A leucine sits on a helix of the bacterial toxin RelE, a hydrophobic spot in a site rich in charged side chains. The site also takes in a neighbouring strand, and our binder is a nanobody.

RelE sequence: MTWTIKYTSTAKVQLRKLDRPVAARILDYMDQRVAILDDPRTLGKALSGNLGGLWRYRVGDCRVICEIQGTSVSILVVKIGNRREVYR

Starting nanobody: QVQLQESGGGLVQPGGSLRLSCAASGFTGSILLAYWVRQAPGEGREWVSVINWDDGSTYYADSVKGRFTIARDNVKNTLYLLMDSLKSDDTAVYYCAALIEDPRLKEWILHWGQGTQVTVSS

Structure prediction before any mutation:
């Protein structure tokens, strides 16, 4: 099973601001490690509180906050940033 | 529907050159960034080079720096990889990828081509 990785406008802006190697590493991680899993929740961690229902992956110093959309077999990246900024 | 189609691969002698192309079609949104990866037989994918579509800024993996050049054509929505001074270690299937807007949903989706074989052999 292969999940479609999608990025929101917020995530696109955040991705655009990153150093190019960091951005490429995040894209590669999501596509090569996460998207190929039968269950994408095998990696990462569930979030709670205001971000409840979302999932978080860690790529170096960055966090990648996602909505896992099981019905459409897609993972929507909603935020990207370092841990101080991304949880706000 | 979005399609990325690679071309320009082939058999070449060590020290030779190739130009790969990746034509993107079937969309109305914008491209944010595009990149090349490669995969040799029995190995994982290796990231090669990336370009920001809007300003044309580029970055290269150390293994290809100084030998490969990434470029794009905004009018044709085509990504290029100019490969010079090719070595046997460059033998791989080369894939292009692009992060492309779906303007209906305001979401960016990573799309992949089907790959083009590059073989460097004497």
């Amino acid at each position: 099973m292969t999940w479609t990785i999608k990025y929101t406008s917020t995530a696109k802006v955040q991705l655009r601001k990153l150093d190019r190697p960091v951005a490429a590493r995040i894209l590669d991680y999501m596509d090569q490690r996460v998207a190929i899993l039968d269950d994408p929740r095998t990696l990462g961690k569930a979030l709670s509180g205001n971000l409840g229902g979302l999932w978080r992956y860690r790529v170096g110093d960055c966090r990648v906050i996602c909505e896992i959309q099981g019905t459409s077999v897609s993972i929507l990246v909603v935020k990207i940033g370092n841990r101080r900024e991304v949880y706000r | 529907q979005v399609q990325l189609q690679e071309s320009g691969g082939g058999l070449v002698q060590p020290g030779g050159s190739l130009r790969l192309s990746c034509a993107a079609s079937g969309f109305t949104g914008s491209i944010l960034l595009a990149y090349w990866v490669r995969q040799a037989p029995g190995e994982g994918r290796e990231w090669v080079s990336v370009i920001n579509w809007d300003d044309g800024s580029t970055y290269y993996a150390d293994s290809v720096k100084g030998r490969f050049t990434i470029a794009r054509d905004n009018v044709k929505n085509t990504l290029y990889l100019l490969m010079d001074s090719l070595k046997s270690d460059d033998t791989a299937v080369y894939y292009c990828a692009a992060l492309i807007e779906d303007p209906r949903l305001k979401e960016w989706i990573l799309h992949w081509g089907q790959g083009t074989q590059v073989t460097v052999s004497s």

All structures and binding effects here are inferred by computation, not observed. Numbering is sequential along each chain, and residues belong to the nanobody unless marked as the target's. That leucine, target Leu27, initially meets Leu33 and Tyr35 of CDR1 and Leu99 of CDR3.

## Step 1: Position 107

Glu107Val, in CDR3, greatly increases predicted affinity and is carried forward. Glutamate forms a salt bridge with target Lys6 and touches target Leu76, whereas valine simply rests against the lysine. The position may suit a small nonpolar group better than a charge that is costly to desolvate.

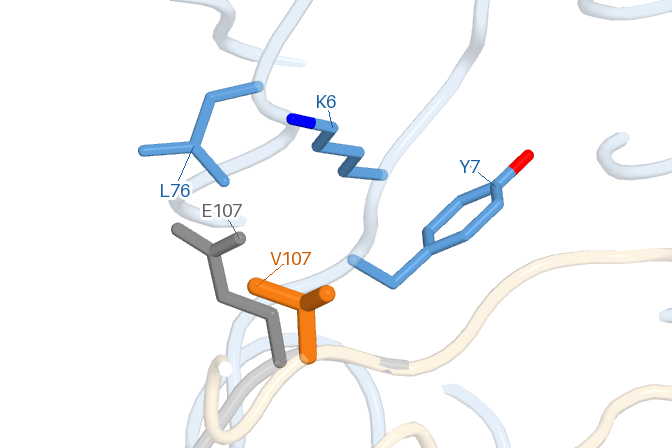
Glu107Val near target Lys6, Tyr7 and Leu76, with the old side chain gray, the new orange and target residues blue. Only one of the repeated predictions is pictured each time, with dashes for its possible hydrogen bonds; the text goes by what most predictions agree on, which may be fewer bonds.

## Step 2: Positions 35 and 52

Tyr35Arg with Asn52Ile gives a much poorer predicted binder. Tyr35 had hydrogen-bonded to target Asp28, and CDR2's Asn52 to target Arg20. The variant cannot be placed reliably, so its contacts are unknown.

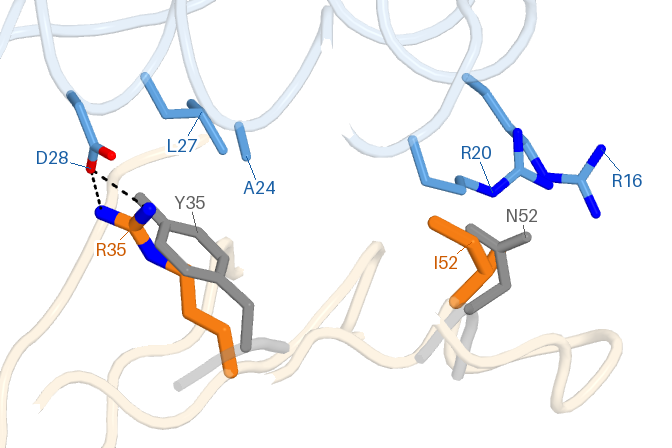
Tyr35Arg and Asn52Ile near target Arg16, Arg20, Leu27 and Asp28.

## Step 3: Positions 59 and 110

With Tyr59Trp in CDR2 and Leu110Asn in CDR3, predicted affinity increases, and both are kept. Tryptophan touches target Pro21 as well as Arg20. Asparagine stays against target Leu27 and adds a hydrogen bond to target Asp31, while framework Arg45 gains a salt bridge to target Asp28. Either mutation could be responsible.

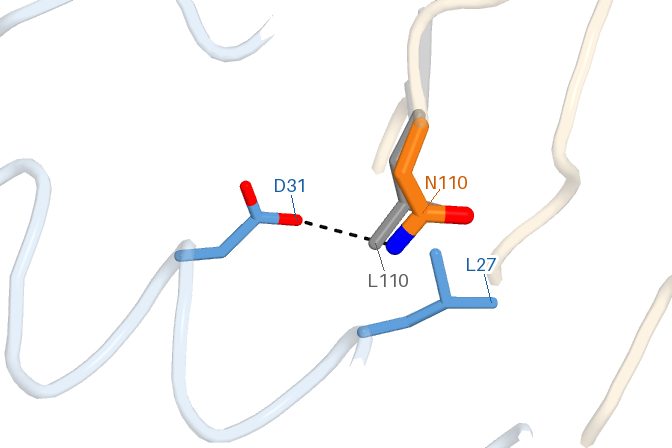
Leu110Asn beside target Leu27 and Asp31.

## Step 4: Positions 33, 109 and 110

Leu33His, Ile109Ser and Asn110Glu make binding far less likely, by the model. No dependable pose emerges. Polar groups replace hydrophobic contacts with target Leu27 and Lys6, and glutamate might repel target Asp31.

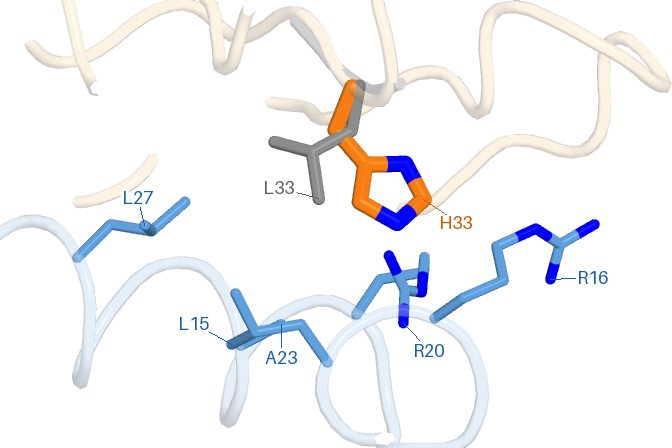
Leu33His, overlaid on the earlier pose, near target Ala23 and Leu27.

## Step 5: Positions 33, 52 and 110

Leu33Phe, Asn52Tyr and Asn110Trp decrease predicted affinity. The aromatic rings reach the same target residues as their predecessors, but the hydrogen bonds to target Arg20 and Asp31 disappear. Added bulk seems a poor substitute.

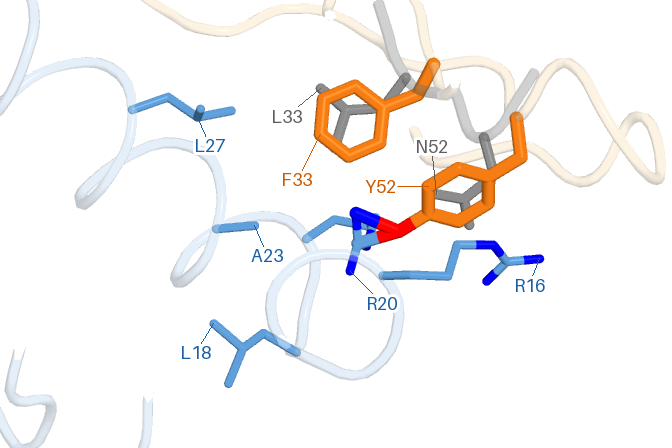
Asn52Tyr and Leu33Phe near target Arg16, Arg20 and Leu27.

## Step 6: Positions 54 and 108

Asp54Thr with Trp108Arg sharply lowers predicted affinity, leaving no trustworthy pose. Threonine cannot reproduce the salt bridge to target Arg16, and arginine brings a possibly repulsive charge to where tryptophan lay against target Lys12.

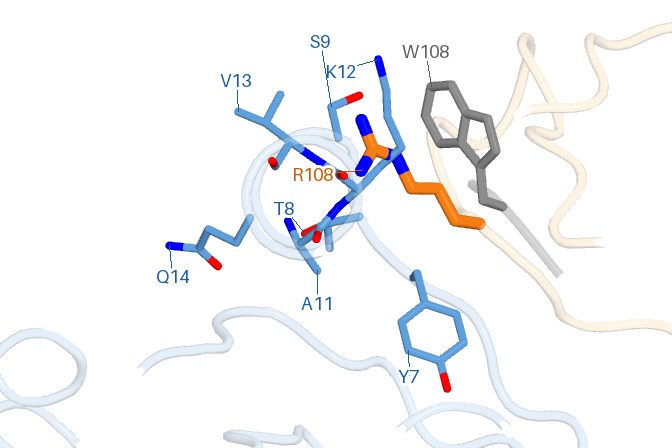
Trp108Arg, overlaid on the earlier pose, near target Tyr7 and Lys12.

## Step 7: Positions 52, 59 and 108

Asn52Gly, Trp59Tyr and Trp108Phe yield a poorer predicted binder. Glycine gives up the hydrogen bond to target Arg20, and Arg45 loses its salt bridge. Phe108 retains the backbone hydrogen bond with target Tyr7 and the contact with target Lys12. This step alone cannot assign the blame.

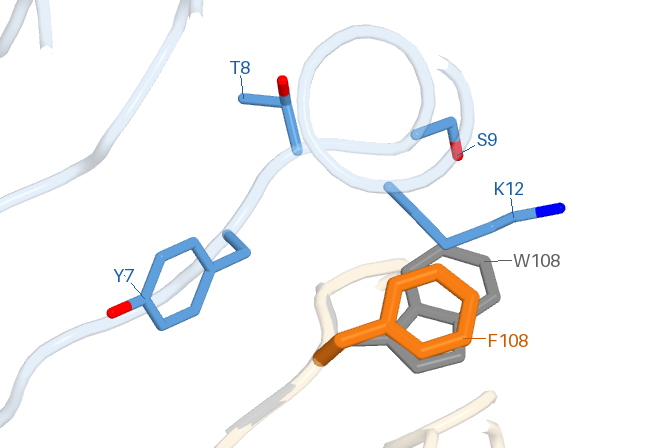
Trp108Phe beside target Tyr7, Thr8, Ser9 and Lys12.

## Step 8: Positions 52, 59 and 99

Asn52Gly and Trp59Tyr, now with Leu99Phe, give a better predicted binder, which becomes the best design so far. Leu99 touched target Tyr7 and Leu27, and phenylalanine also reaches target Lys12 and Leu15. Asp54 gains a salt bridge to target Arg20, perhaps because glycine makes room. Contacts alone do not show which change matters.

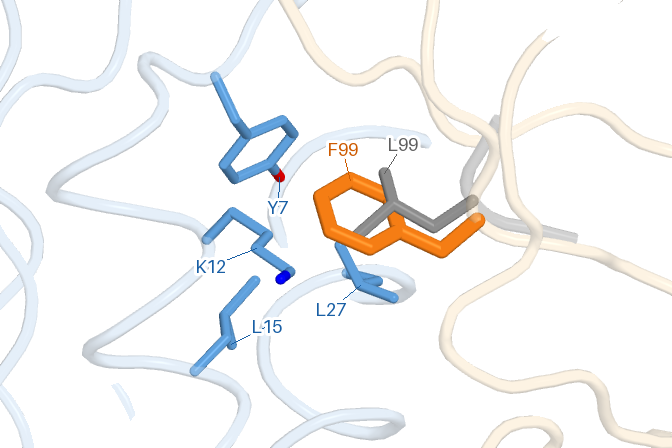
Leu99Phe among target Tyr7, Lys12, Leu15 and Leu27.

## Step 9: Positions 52, 55 and 110

With Gly52Asp, Asp55Gly and Asn110Thr, predicted affinity falls steeply. Asp52 pairs with target Arg20, but Asp54 loses that partner, and the bridges from position 55 to target Arg16 and Arg20 vanish. Threonine also drops the hydrogen bond to target Asp31. One new bridge apparently cannot repay these losses.

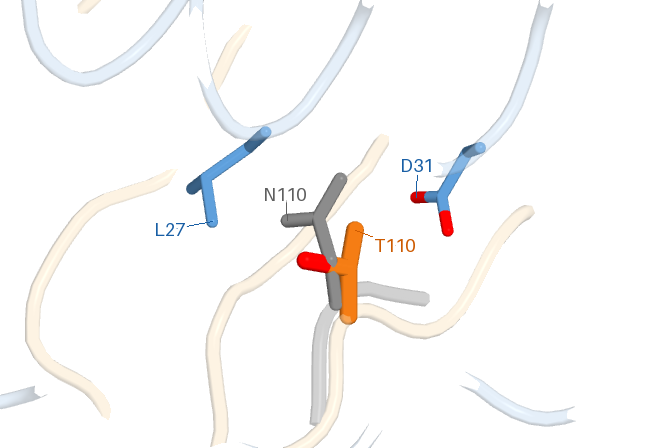
Asn110Thr beside target Leu27 and Asp31.

## Step 10: Positions 99, 104 and 110

Phe99Leu, Arg104Ser and Asn110Leu leave predicted affinity about the same and are not kept. Leu99 reaches fewer target residues, position 104 has no stable contact either way, and Leu110 touches target Asp31 without a hydrogen bond. That bond may be dispensable when packing replaces it.

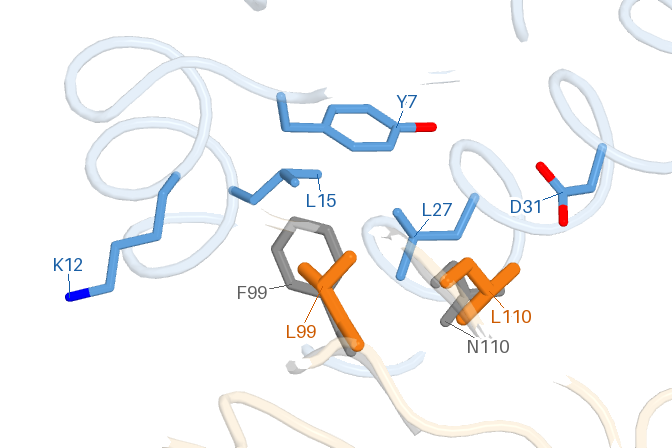
Phe99Leu and Asn110Leu near target Tyr7, Leu27 and Asp31.

## Step 11: Positions 99 and 108

Phe99Leu with Trp108Tyr makes a much poorer predicted binder. Tyrosine preserves the contacts with target Tyr7 and Lys12, but Leu99 covers less of the target, and Asp55 loses its bridge to target Arg16.

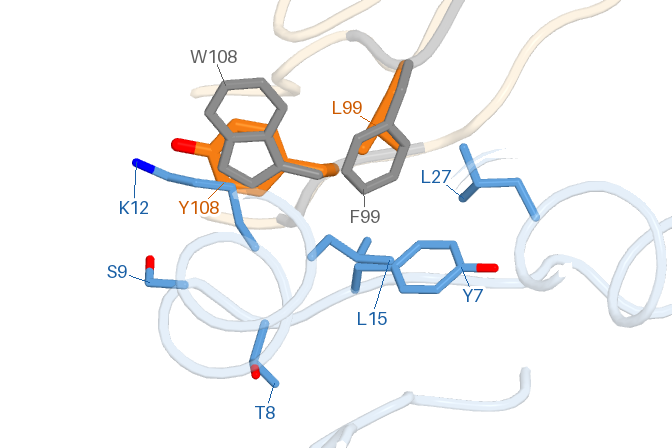
Trp108Tyr and Phe99Leu near target Tyr7, Lys12 and Leu27.

## Step 12: Position 99

Phe99Leu alone leaves predicted affinity essentially unchanged, and Phe99 stays. Its extra contacts with target Lys12 and Leu15 evidently add little. This variant differs from those of steps 7 and 11 only at position 108, which implicates the loss of tryptophan in both. Its larger ring may pack better, though the contacts do not show why.

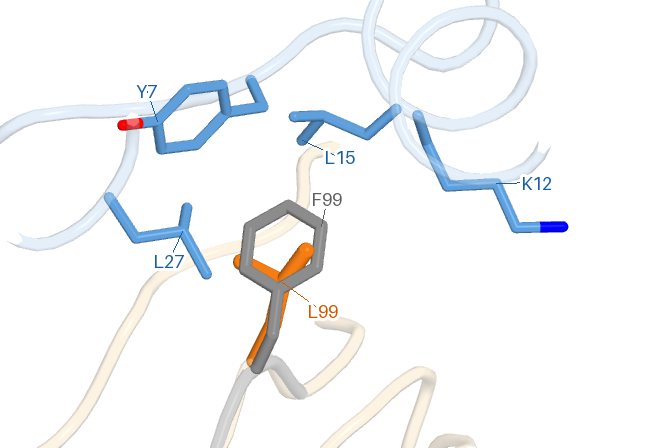
Phe99Leu among target Tyr7, Lys12, Leu15 and Leu27.

## Step 13: Positions 52, 57 and 59

Gly52Trp, Ser57Glu and Tyr59Phe greatly decrease predicted affinity. Trp52 lies against target Arg16 and Arg20, and Glu57 bridges to the latter, but Asp54 and Asp55 both lose that arginine. The bulky ring may disturb their pairing.

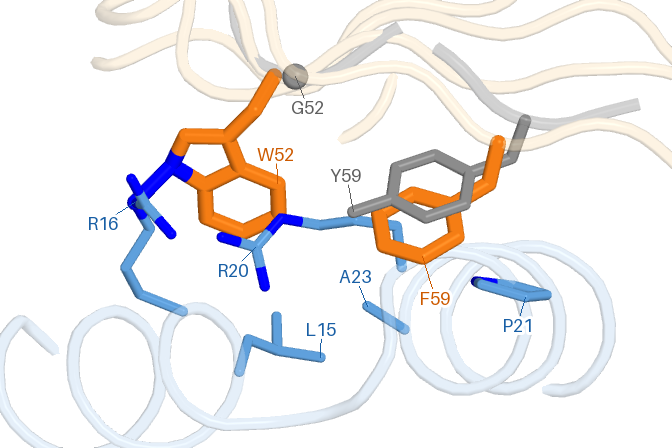
Gly52Trp and Tyr59Phe near target Arg16, Arg20 and Pro21.

## Step 14: Positions 55 and 110

After Asp55Pro and Asn110Ser, the nanobody is far less likely to bind, by the model. Proline forfeits the bridges to target Arg16 and Arg20, and serine, perhaps too short, makes no hydrogen bond to target Asp31. As in step 9, the two losses cannot be separated.

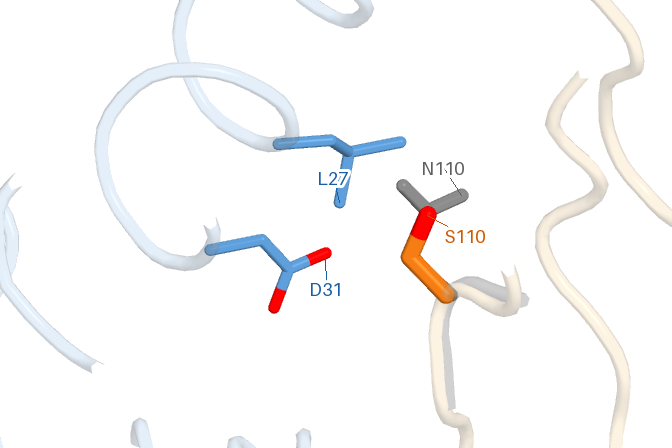
Asn110Ser beside target Leu27 and Asp31.

## Step 15: Positions 59, 99 and 110

Tyr59Phe, Phe99Arg and Asn110Ser produce a far poorer predicted binder, whose placement is uncertain. One plausible cause is the charge introduced where phenylalanine met target Tyr7, Leu15 and Leu27.

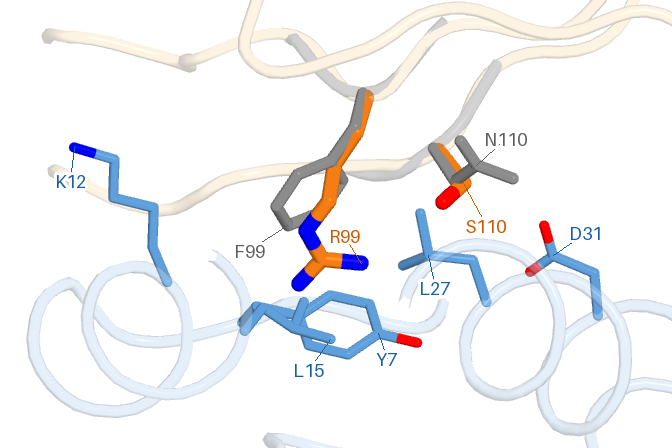
Phe99Arg and Asn110Ser, overlaid on the earlier pose, near target Tyr7, Leu15, Leu27 and Asp31.

## Step 16: Positions 32, 52 and 59

Leu32Asn, Gly52Pro and Tyr59Thr lower predicted affinity. Position 32 lets go of target Arg16. Proline touches target Arg16 and Arg20 while Asp54 loses its bridge to the latter, again suggesting crowding in CDR2.

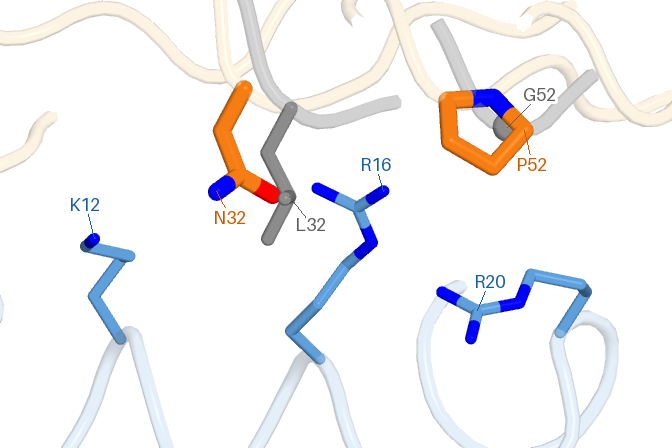
Leu32Asn and Gly52Pro near target Lys12, Arg16 and Arg20.

## Step 17: Positions 33 and 99

With Leu33Ile and Phe99Trp, predicted affinity decreases greatly. Isoleucine only grazes target Leu27, and tryptophan, despite its size, misses target Lys12 and Leu15. Shape seems to matter here as well as hydrophobicity.

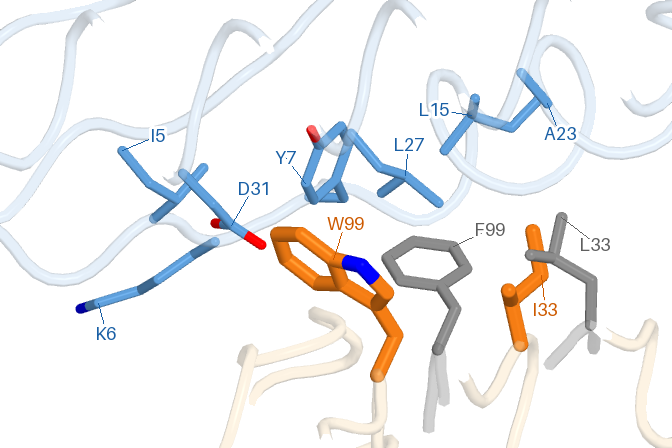
Phe99Trp and Leu33Ile near target Tyr7, Leu15 and Leu27.

## What RelE asks of a binder

The best design overall comes from step 8. It carries Asn52Gly, Leu99Phe, Glu107Val and Leu110Asn, and is a far better predicted binder than the start.

Final nanobody: QVQLQESGGGLVQPGGSLRLSCAASGFTGSILLAYWVRQAPGEGREWVSVIGWDDGSTYYADSVKGRFTIARDNVKNTLYLLMDSLKSDDTAVYYCAAFIEDPRLKVWINHWGQGTQVTVSS

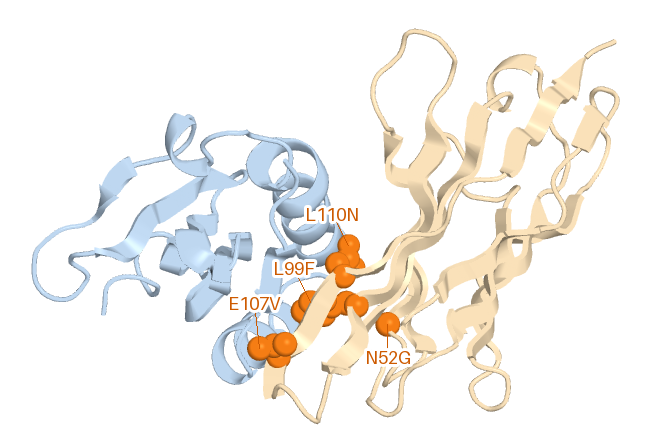
The final complex, with RelE pale blue, the nanobody pale orange and side chains that differ from the start as orange spheres.

Along the target's strand, the predictions favor valine over glutamate at 107, beside target Lys6, and tryptophan over smaller aromatics at 108, beside target Tyr7 and Lys12. These are the best isolated effects.

Around target Leu27, they favor hydrophobic packing from Leu33, Tyr35 and either phenylalanine or leucine at 99. Asparagine or leucine suits position 110, next to target Asp31. Facing target Arg16 and Arg20, they favor aspartates at 54 and 55, with glycine at 52 and tyrosine at 59.

Variants that remove those acids, crowd position 52 or put charge into the hydrophobic patch all fare worse in the model. Such changes look best avoided, although each was tested only alongside other mutations.